The starting design is an antibody Fv that sits against the strands and neighboring loops of CD59 glycoprotein (the UPAR/Ly6 domain, from Pongo abelii), mainly through its heavy-chain loops.

Target sequence: LQCYSCPNPTADCKTAVNCSSGFDACLITKAGLRVYNQCWKFEHCTFNEVTTRLKESELTYHCCKKDLCNINEQLENGGTSLS

Starting design: VH: QVQLVQSGAEVKKPGASVKVSCKASGYTSTMLFMHWVRQAPGQGLEWMGRILIEAGTAKYAPRLQDRVTMTRDTSTSTVYMELSSLRSEDTAVYYCARGRNIFGAFAYWGQGTTVTVSS VL: DVVMTQSPLSLPVTLGQPASISCKSSQSADDPDERFAINWFQQRPGQSPRRLIYEITKRSSGVPDRFSGSGSGTDFTLKISRVEAEDVGVYYCMQESDTTLTFGQGTRLEIK

Structure prediction before any mutation:
């Protein structure tokens, strides 16, 4: 599985990585203006796991299982919206 | 496609409380805010607050924080807004709204719930 | 405690002509202590509001490209390049920060 993964939580992550064994999802998280992109475990796609691992108290997140799916452009243009 | 369906119109007396529901279809592996916005007759939009749906934590507009409570029931994909100590100025259409994704807000709006406060 | 001030409050426009709505914030959007984004909404008579623009310049899905947003600092603008009959309604700017959201008072667009 390939995901976008960046060390800095700022917008516009375009670095793609092959996830290590055991990571079956991609995560994108927004905490205020901070945006996190990383490989993730789908079983940990919960508020408690994401907030604990990222050390953020308030956030929105999305987990997905397709290559490179964890980017804002994919979310805005997903399935029901084309531009 | 997300649909937000709100509970029906309410008529209340001053001093009572009202609880409006908003049910969303299609919750998944995505954590989003649900927002509440109201509009008095002939007036503009007023943001009331938001709730982080899965966590149940909320933030409220300062003008309303003493009287508004937002809760949710994750098993039914429903959020609630309760406004207490009602006054005639609380007569309004109450909307729930949420984003399409984690970056946007207010992409989907409920149909609105009319709350009338009268003696 | 950001205040959003719209102008004009009433905007009569001839069909096919451009329209421009201004929104001014009491604090800069680039303030390092509390940054915010600007959204624009349309509310047609008898309908729920509809988001047109988010993050100052980005059009929401399904919004015609005759709508555009711009601005920075304290000054923000919604433009309609050619007004159509379906554009009648009230337009709101909204400040969106991590902690609060604030609507402008609205601009009523009417066809004259």
């Amino acid at each position: 599985l390939q995901c976008y993964s960046c060390p800095n939580p700022t917008a516009d992550c375009k670095t793609a990585v092959n996830c290590s064994s055991g990571f079956d999802a991609c995560l994108i998280t927004k905490a205020g203006l901070r945006v996190y992109n990383q490989c993730w475990k789908f079983e940990h796609c919960t508020f408690n796991e994401v907030t604990t691992r990222l050390k953020e108290s308030e956030l929105t997140y999305h987990c997905c299982k397709k290559d490179l799916c964890n980017i804002n452009e994919q979310l805005e243009n997903g399935g029901t919206s084309l531009s | 496609q997300v649909q937000l369906v709100q509970s029906g119109a309410e008529v209340k007396k001053p001093g009572a409380s009202v609880k409006v529901s908003c049910k969303a279809s299609g919750y998944t592996s995505t954590m989003l805010f649900m927002h509440w916005v109201r509009q008095a007759p002939g007036q503009g939009l007023e943001w009331m607050g938001r709730i982080l749906i899965e966590a149940g934590t909320a933030k409220y507009a300062p003008r309303l924080q003493d009287r508004v409570t937002m809760t949710r029931d994750t098993s039914t994909s429903t959020v609630y807004m309760e406004l207490s100590s009602l006054r005639s100025e609380d007569t309004a259409v109450y909307y729930c709204a949420r984003g399409r994704n984690i970056f946007g807000a207010f992409a989907y709006w409920g149909q609105g719930t009319t709350v009338t406060v009268s003696s | 405690d950001v205040v959003m001030t719209q102008s004009p409050l009433s905007l009569p426009v001839t069909l096919g002509q451009p329209a421009s709505i201004s929104c001014k914030s009491s604090q800069s959007a680039d303030d390092p202590d509390e940054r915010f984004a600007i959204n624009w909404f349309q509310q047609r008579p008898g309908q729920s509001p509809r988001r047109l623009i988010y993050e100052i310049t980005k059009r929401s899905s399904g919004v015609p490209d005759r709508f555009s947003g711009s601005g920075s600092g304290t000054d923000f603008t919604l433009k309609i390049s050619r007004v159509e009959a379906e554009d009648v309604g009230v337009y709101y700017c909204m400040q969106e920060s991590d902690t609060t959201l604030t609507f402008g008072q609205g601009t009523r667009l009417e066809i004259k």

Residues are numbered sequentially along each chain. Heavy-chain I102 and F103 in CDR-H3 rest on the target around I28 and K30. CDR-H1 runs beside target T60 to C63, while CDR-H2 covers target F47 and forms salt bridges with target E58. The light chain touches target G32 and L33. All structures and effects here are model predictions, untested by experiment. Each trial is compared with the parent sequence, meaning the best design so far.

Would you keep the heavy-chain M31N variant or drop it? Either way; predicted binding hardly shifts. In CDR-H1, methionine lies against target F47, T60 and Y61. The shorter, polar asparagine gives up F47 but still hydrogen-bonds to the Y61 backbone. The pose moves, and gains elsewhere may offset the losses. The parent sequence stays.

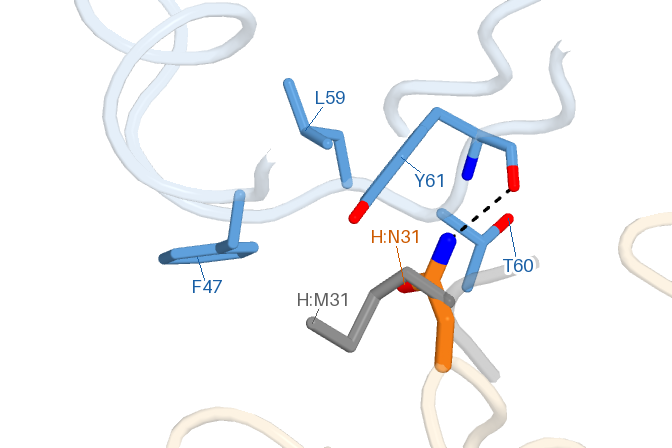
Heavy-chain M31N beside target F47, T60 and Y61, with the old side chain gray, the new one orange and target residues blue. In every panel, a dashed line is a polar contact in that particular model; the description keeps to bonds found in a majority of the models.

Is the heavy-chain S29Y/F103L variant better, worse or a tie? Worse, by prediction. In the parent sequence, S29 in CDR-H1 hydrogen-bonds to the backbone of target C63, and F103 nestles among target I28, K30, V35, N72 and L75. The variant cannot be placed reliably, so its contacts are unknown, and this trial cannot apportion blame. Both substitutions are dropped.

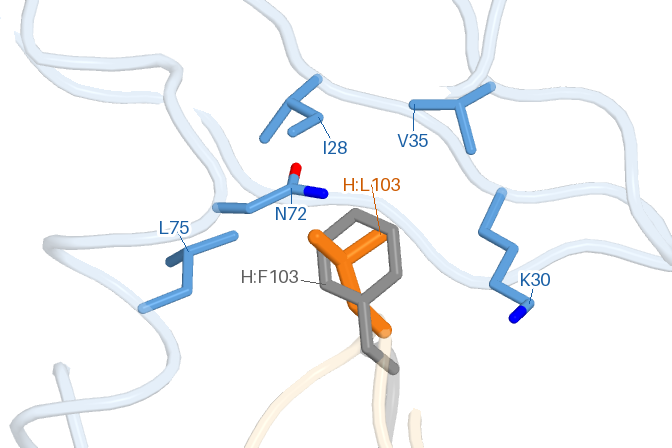
Heavy-chain F103L with target I28, K30, V35, N72 and L75.

How would binding shift if the binder took on heavy-chain F103L alone? It would likely weaken. Leucine is hydrophobic but smaller than phenylalanine, and in this parent sequence it may cover the patch around target I28, V35 and L75 less well. No dependable pose is available to check that inference. F103 stays.

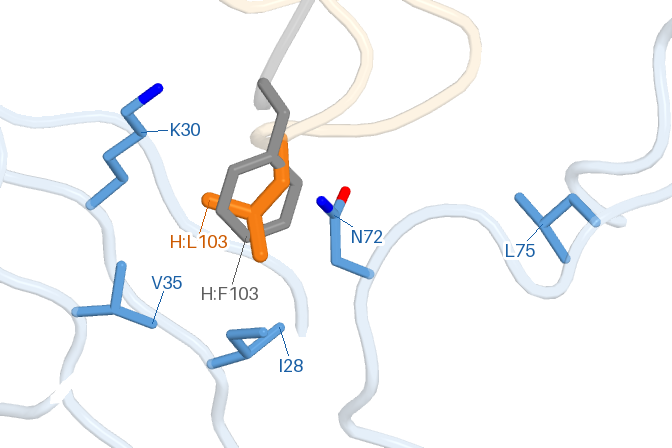
Heavy-chain F103L near target I28, V35 and L75.

Is the interaction likely to be reinforced by heavy-chain T57I/F103L? No, likely undermined. T57 in CDR-H2 has no lasting contact with the target, and the variant's placement is too uncertain to show what isoleucine does. It evidently fails to make up for the loss of the F103 ring, and neither substitution is kept.

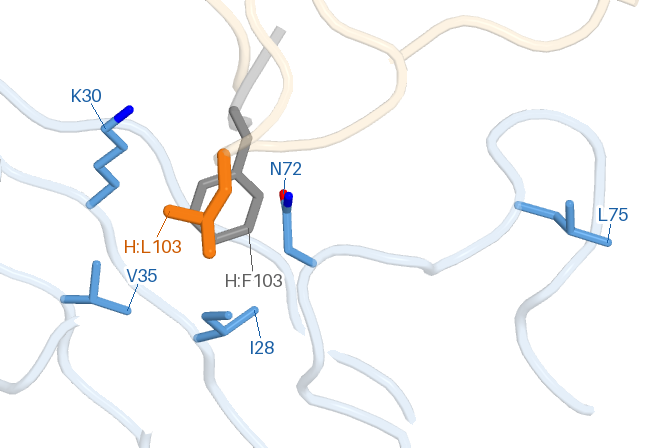
Heavy-chain F103L among target I28, K30, V35, N72 and L75.

After heavy-chain M31I, does the binder attach better than before? No, it is predicted to attach less well. Methionine's fit against target F47, T60 and Y61 gives way to an uncertain pose. Since asparagine is tolerated here, the trouble may be isoleucine's branch close to the backbone, which could disturb the pairing with Y61. The substitution is dropped.

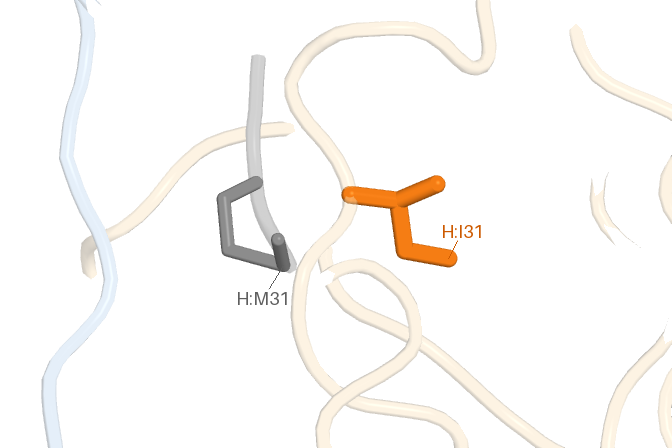
Heavy-chain M31I, with the old binder laid onto the new pose and no target residue near enough to draw.

Would you keep heavy-chain M31N/A105E or drop it? Keep it; predicted binding improves. N31 holds onto target Y61 and its backbone, though it lacks methionine's contacts with target F47 and T60. Heavy-chain E54 picks up F47, and the heavy-chain G104 backbone bonds to target E76. Since M31N alone ties, A105E appears to help, at least alongside it. Neither alanine nor glutamate at this CDR-H3 position makes a steady target contact, so the reason is unclear. This variant becomes the parent sequence.

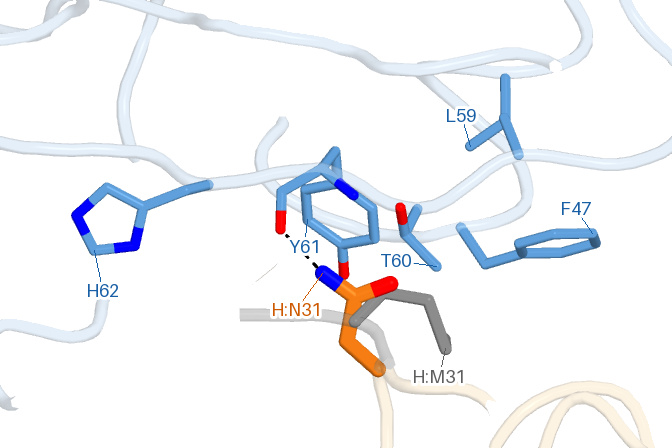
Heavy-chain M31N with target F47, T60, Y61 and H62.

Is heavy-chain S29Y/T57I with light-chain A37T better, worse or a tie? Better, as modelled. Heavy-chain S29 and T57 have no stable contacts in this parent sequence, whereas Y29 reaches target S81 and I57 leans on target F47, a natural partner for a hydrophobic side chain. Light-chain position 37 in CDR-L1 only grazes target L33, before and after. The added packing plausibly helps, but no single substitution can be credited. All three are carried forward.

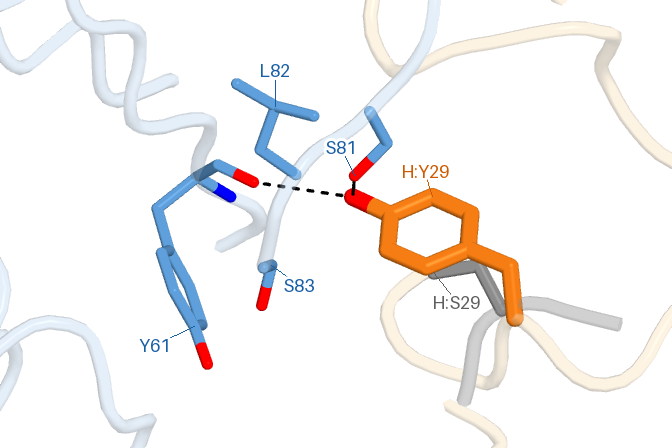
Heavy-chain S29Y with target Y61, S81, L82 and S83.

How would binding shift with heavy-chain F33Y? It would probably not shift. Either ring at this CDR-H1 position rests on target E58 and T60. Tyrosine adds a hydrogen bond to E58, which may only repay the cost of stripping water from its hydroxyl. The parent sequence is unchanged.

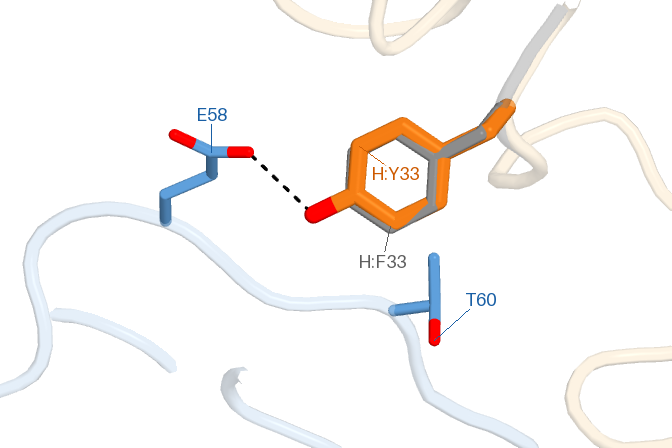
Heavy-chain F33Y beside target E58 and T60.

Is the interaction likely to be reinforced by light-chain K58I? No, likely undermined. This CDR-L2 lysine only brushes target N72, and isoleucine finds no steady partner. Losing the positive charge may matter, but the direct contacts do not explain the decline. K58 stays.

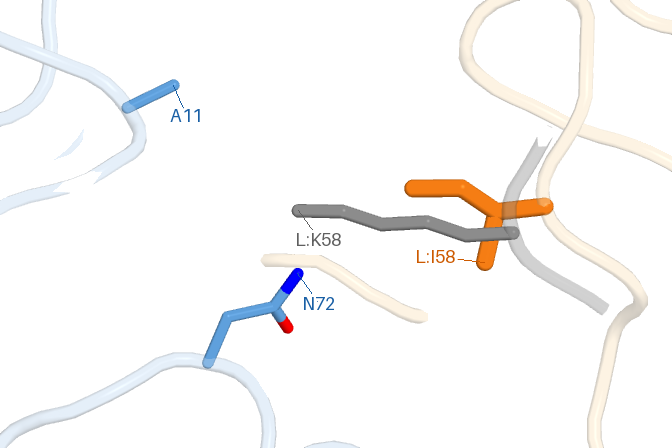
Light-chain K58I with target A11 and N72.

After heavy-chain F33Y/L52H/I102T, does the binder attach better? No, it is expected to attach less well. Y33 and, in CDR-H2, H52 gain hydrogen bonds to the backbone of target L59, and T102 gains one to that of target Y61. However, the pose moves, and isoleucine's contacts with target I28 and L75 disappear. The polar bonds may not repay the lost hydrophobic packing, though the three effects cannot be separated. None is kept.

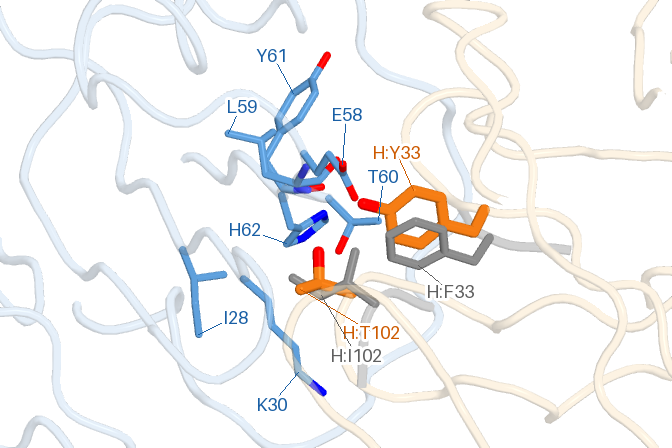
Heavy-chain I102T and F33Y with target I28, K30, E58, L59, T60 and Y61.

Would you keep or drop heavy-chain F103L in the current parent sequence? Drop it; predicted binding suffers. Leucine retains target I28, K30, N72 and L75 but misses V35, and neighboring heavy-chain I102 lets go of L75. In this setting, the smaller side chain seems to leave CDR-H3 less snugly seated.

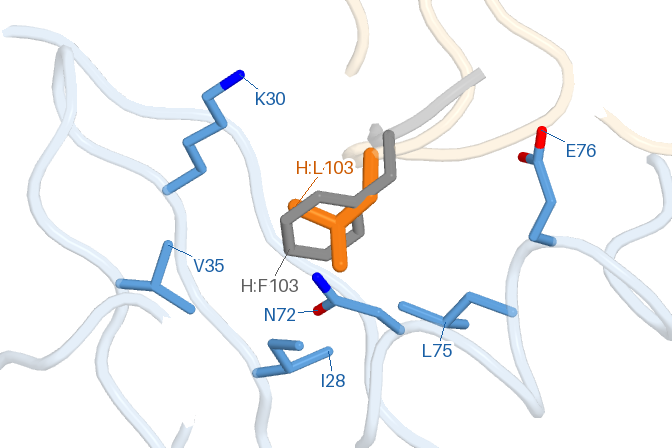
Heavy-chain F103L with target I28, K30, V35, N72, L75 and E76.

Is heavy-chain F33T better, worse or a tie? Slightly better, by prediction. The ring's packing against target E58 and T60 is replaced by a faint touch on T60. Heavy-chain L52 leaves target F47 and joins heavy-chain I57 against E58, which suggests that the smaller residue makes room for CDR-H2. F33T enters the parent sequence.

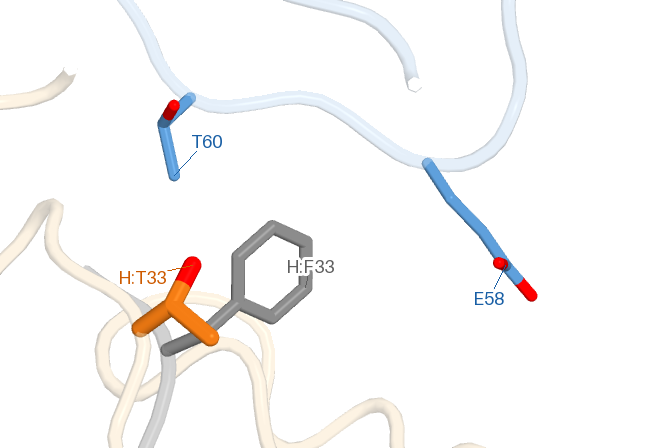
Heavy-chain F33T beside target E58 and T60.

How would binding shift with heavy-chain F103L plus light-chain E34I? It would likely weaken sharply. F103 still occupies the patch around target I28 and V35 in the parent sequence, while E34 in CDR-L1 has no consistent target contact. The variant has no trustworthy pose, so contacts cannot account for the size of the loss. Both substitutions are dropped.

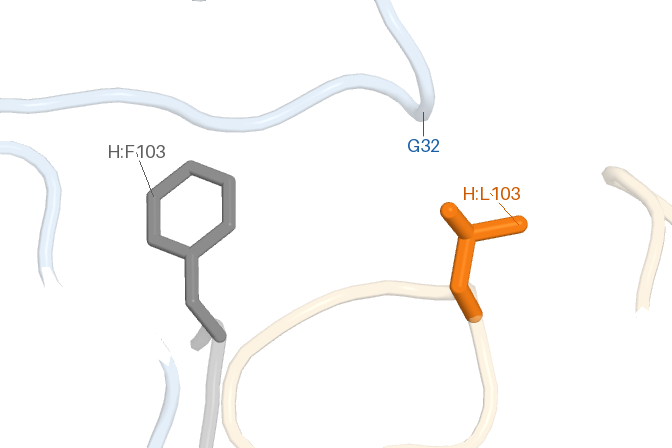
Heavy-chain F103L with target G32, the old binder laid onto the new pose.

Is the interaction likely to be reinforced by heavy-chain F103L alone, with heavy-chain T33 now in place? Yes, likely reinforced. Leucine gives up target L75 but keeps I28, K30, V35 and N72, while heavy-chain Y29 gains target G78 and G79. Only F33T separates this parent sequence from the one in which F103L alone last fared worse, so that change may let leucine seat differently. The result also implicates light-chain E34I in the preceding loss, at least in that pairing. F103L is carried forward.

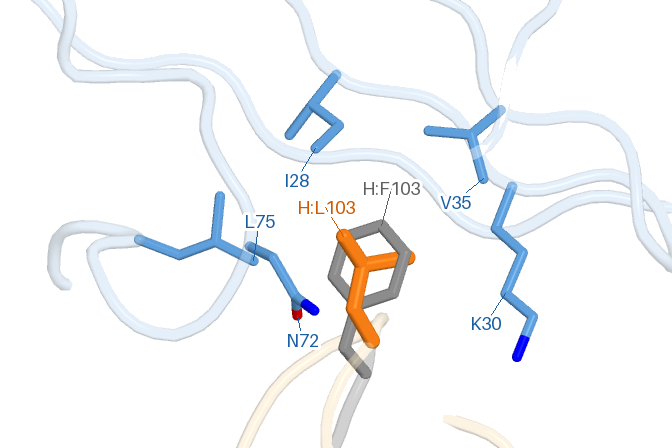
Heavy-chain F103L amid target I28, K30, V35, N72 and L75.

After heavy-chain I102V, does the binder attach better than before? No, it is predicted to attach less well. Valine, one carbon smaller, keeps target T60 and Y61 but exchanges target I28 and T29 for K30 and H62. Isoleucine's reach to the hydrophobic I28 may be what counts, and I102 stays.

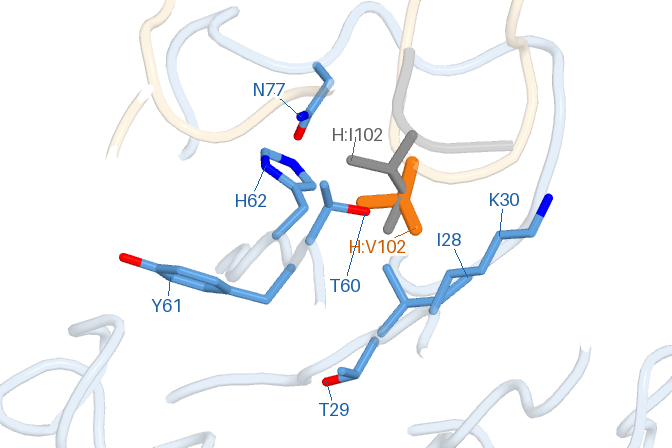
Heavy-chain I102V with target I28, T29, K30, T60, Y61 and H62.

The best design overall carries heavy-chain S29Y/M31N/F33T/T57I/F103L/A105E and light-chain A37T. It is predicted to bind far better than the start, with moderate confidence in the modelled interface.

Final design: VH: QVQLVQSGAEVKKPGASVKVSCKASGYTYTNLTMHWVRQAPGQGLEWMGRILIEAGIAKYAPRLQDRVTMTRDTSTSTVYMELSSLRSEDTAVYYCARGRNILGEFAYWGQGTTVTVSS VL: DVVMTQSPLSLPVTLGQPASISCKSSQSADDPDERFTINWFQQRPGQSPRRLIYEITKRSSGVPDRFSGSGSGTDFTLKISRVEAEDVGVYYCMQESDTTLTFGQGTRLEIK

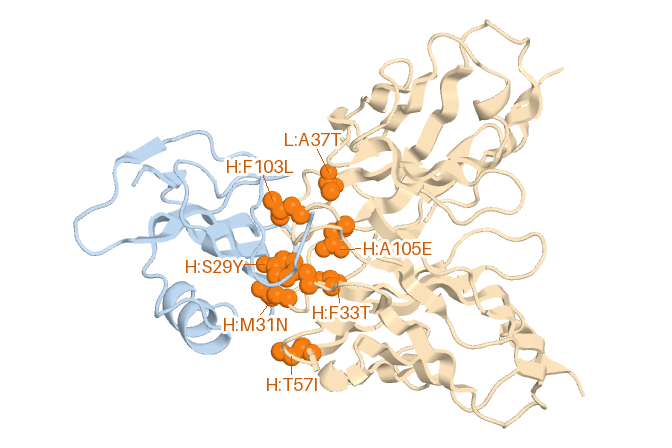
The whole final complex, with the target pale blue, the binder pale orange and side chains that differ from the start as orange spheres.

Against this target, the predictions favor a hydrophobic CDR-H3 tip on target I28 and V35. That means isoleucine at heavy-chain 102 and, at 103, leucine when heavy-chain 33 is threonine but phenylalanine in the other backgrounds tried. Heavy-chain 31 suits a residue that bonds to the backbone of target Y61, as asparagine and methionine do. Heavy-chain Y29 and I57, introduced together, end up against target G78 and G79 and target E58, respectively.

Complementary charges surround this core in the final model. Heavy-chain R50 and K59 meet target E58, heavy-chain E105 and light-chain E96 meet target K30, and light-chain D98 meets target R34, though most of these positions are never varied. The predictions disfavor shortening heavy-chain I102 and placing isoleucine at heavy-chain 31, light-chain 58 or, apparently, light-chain 34. They also caution against trading hydrophobic packing for extra hydrogen bonds.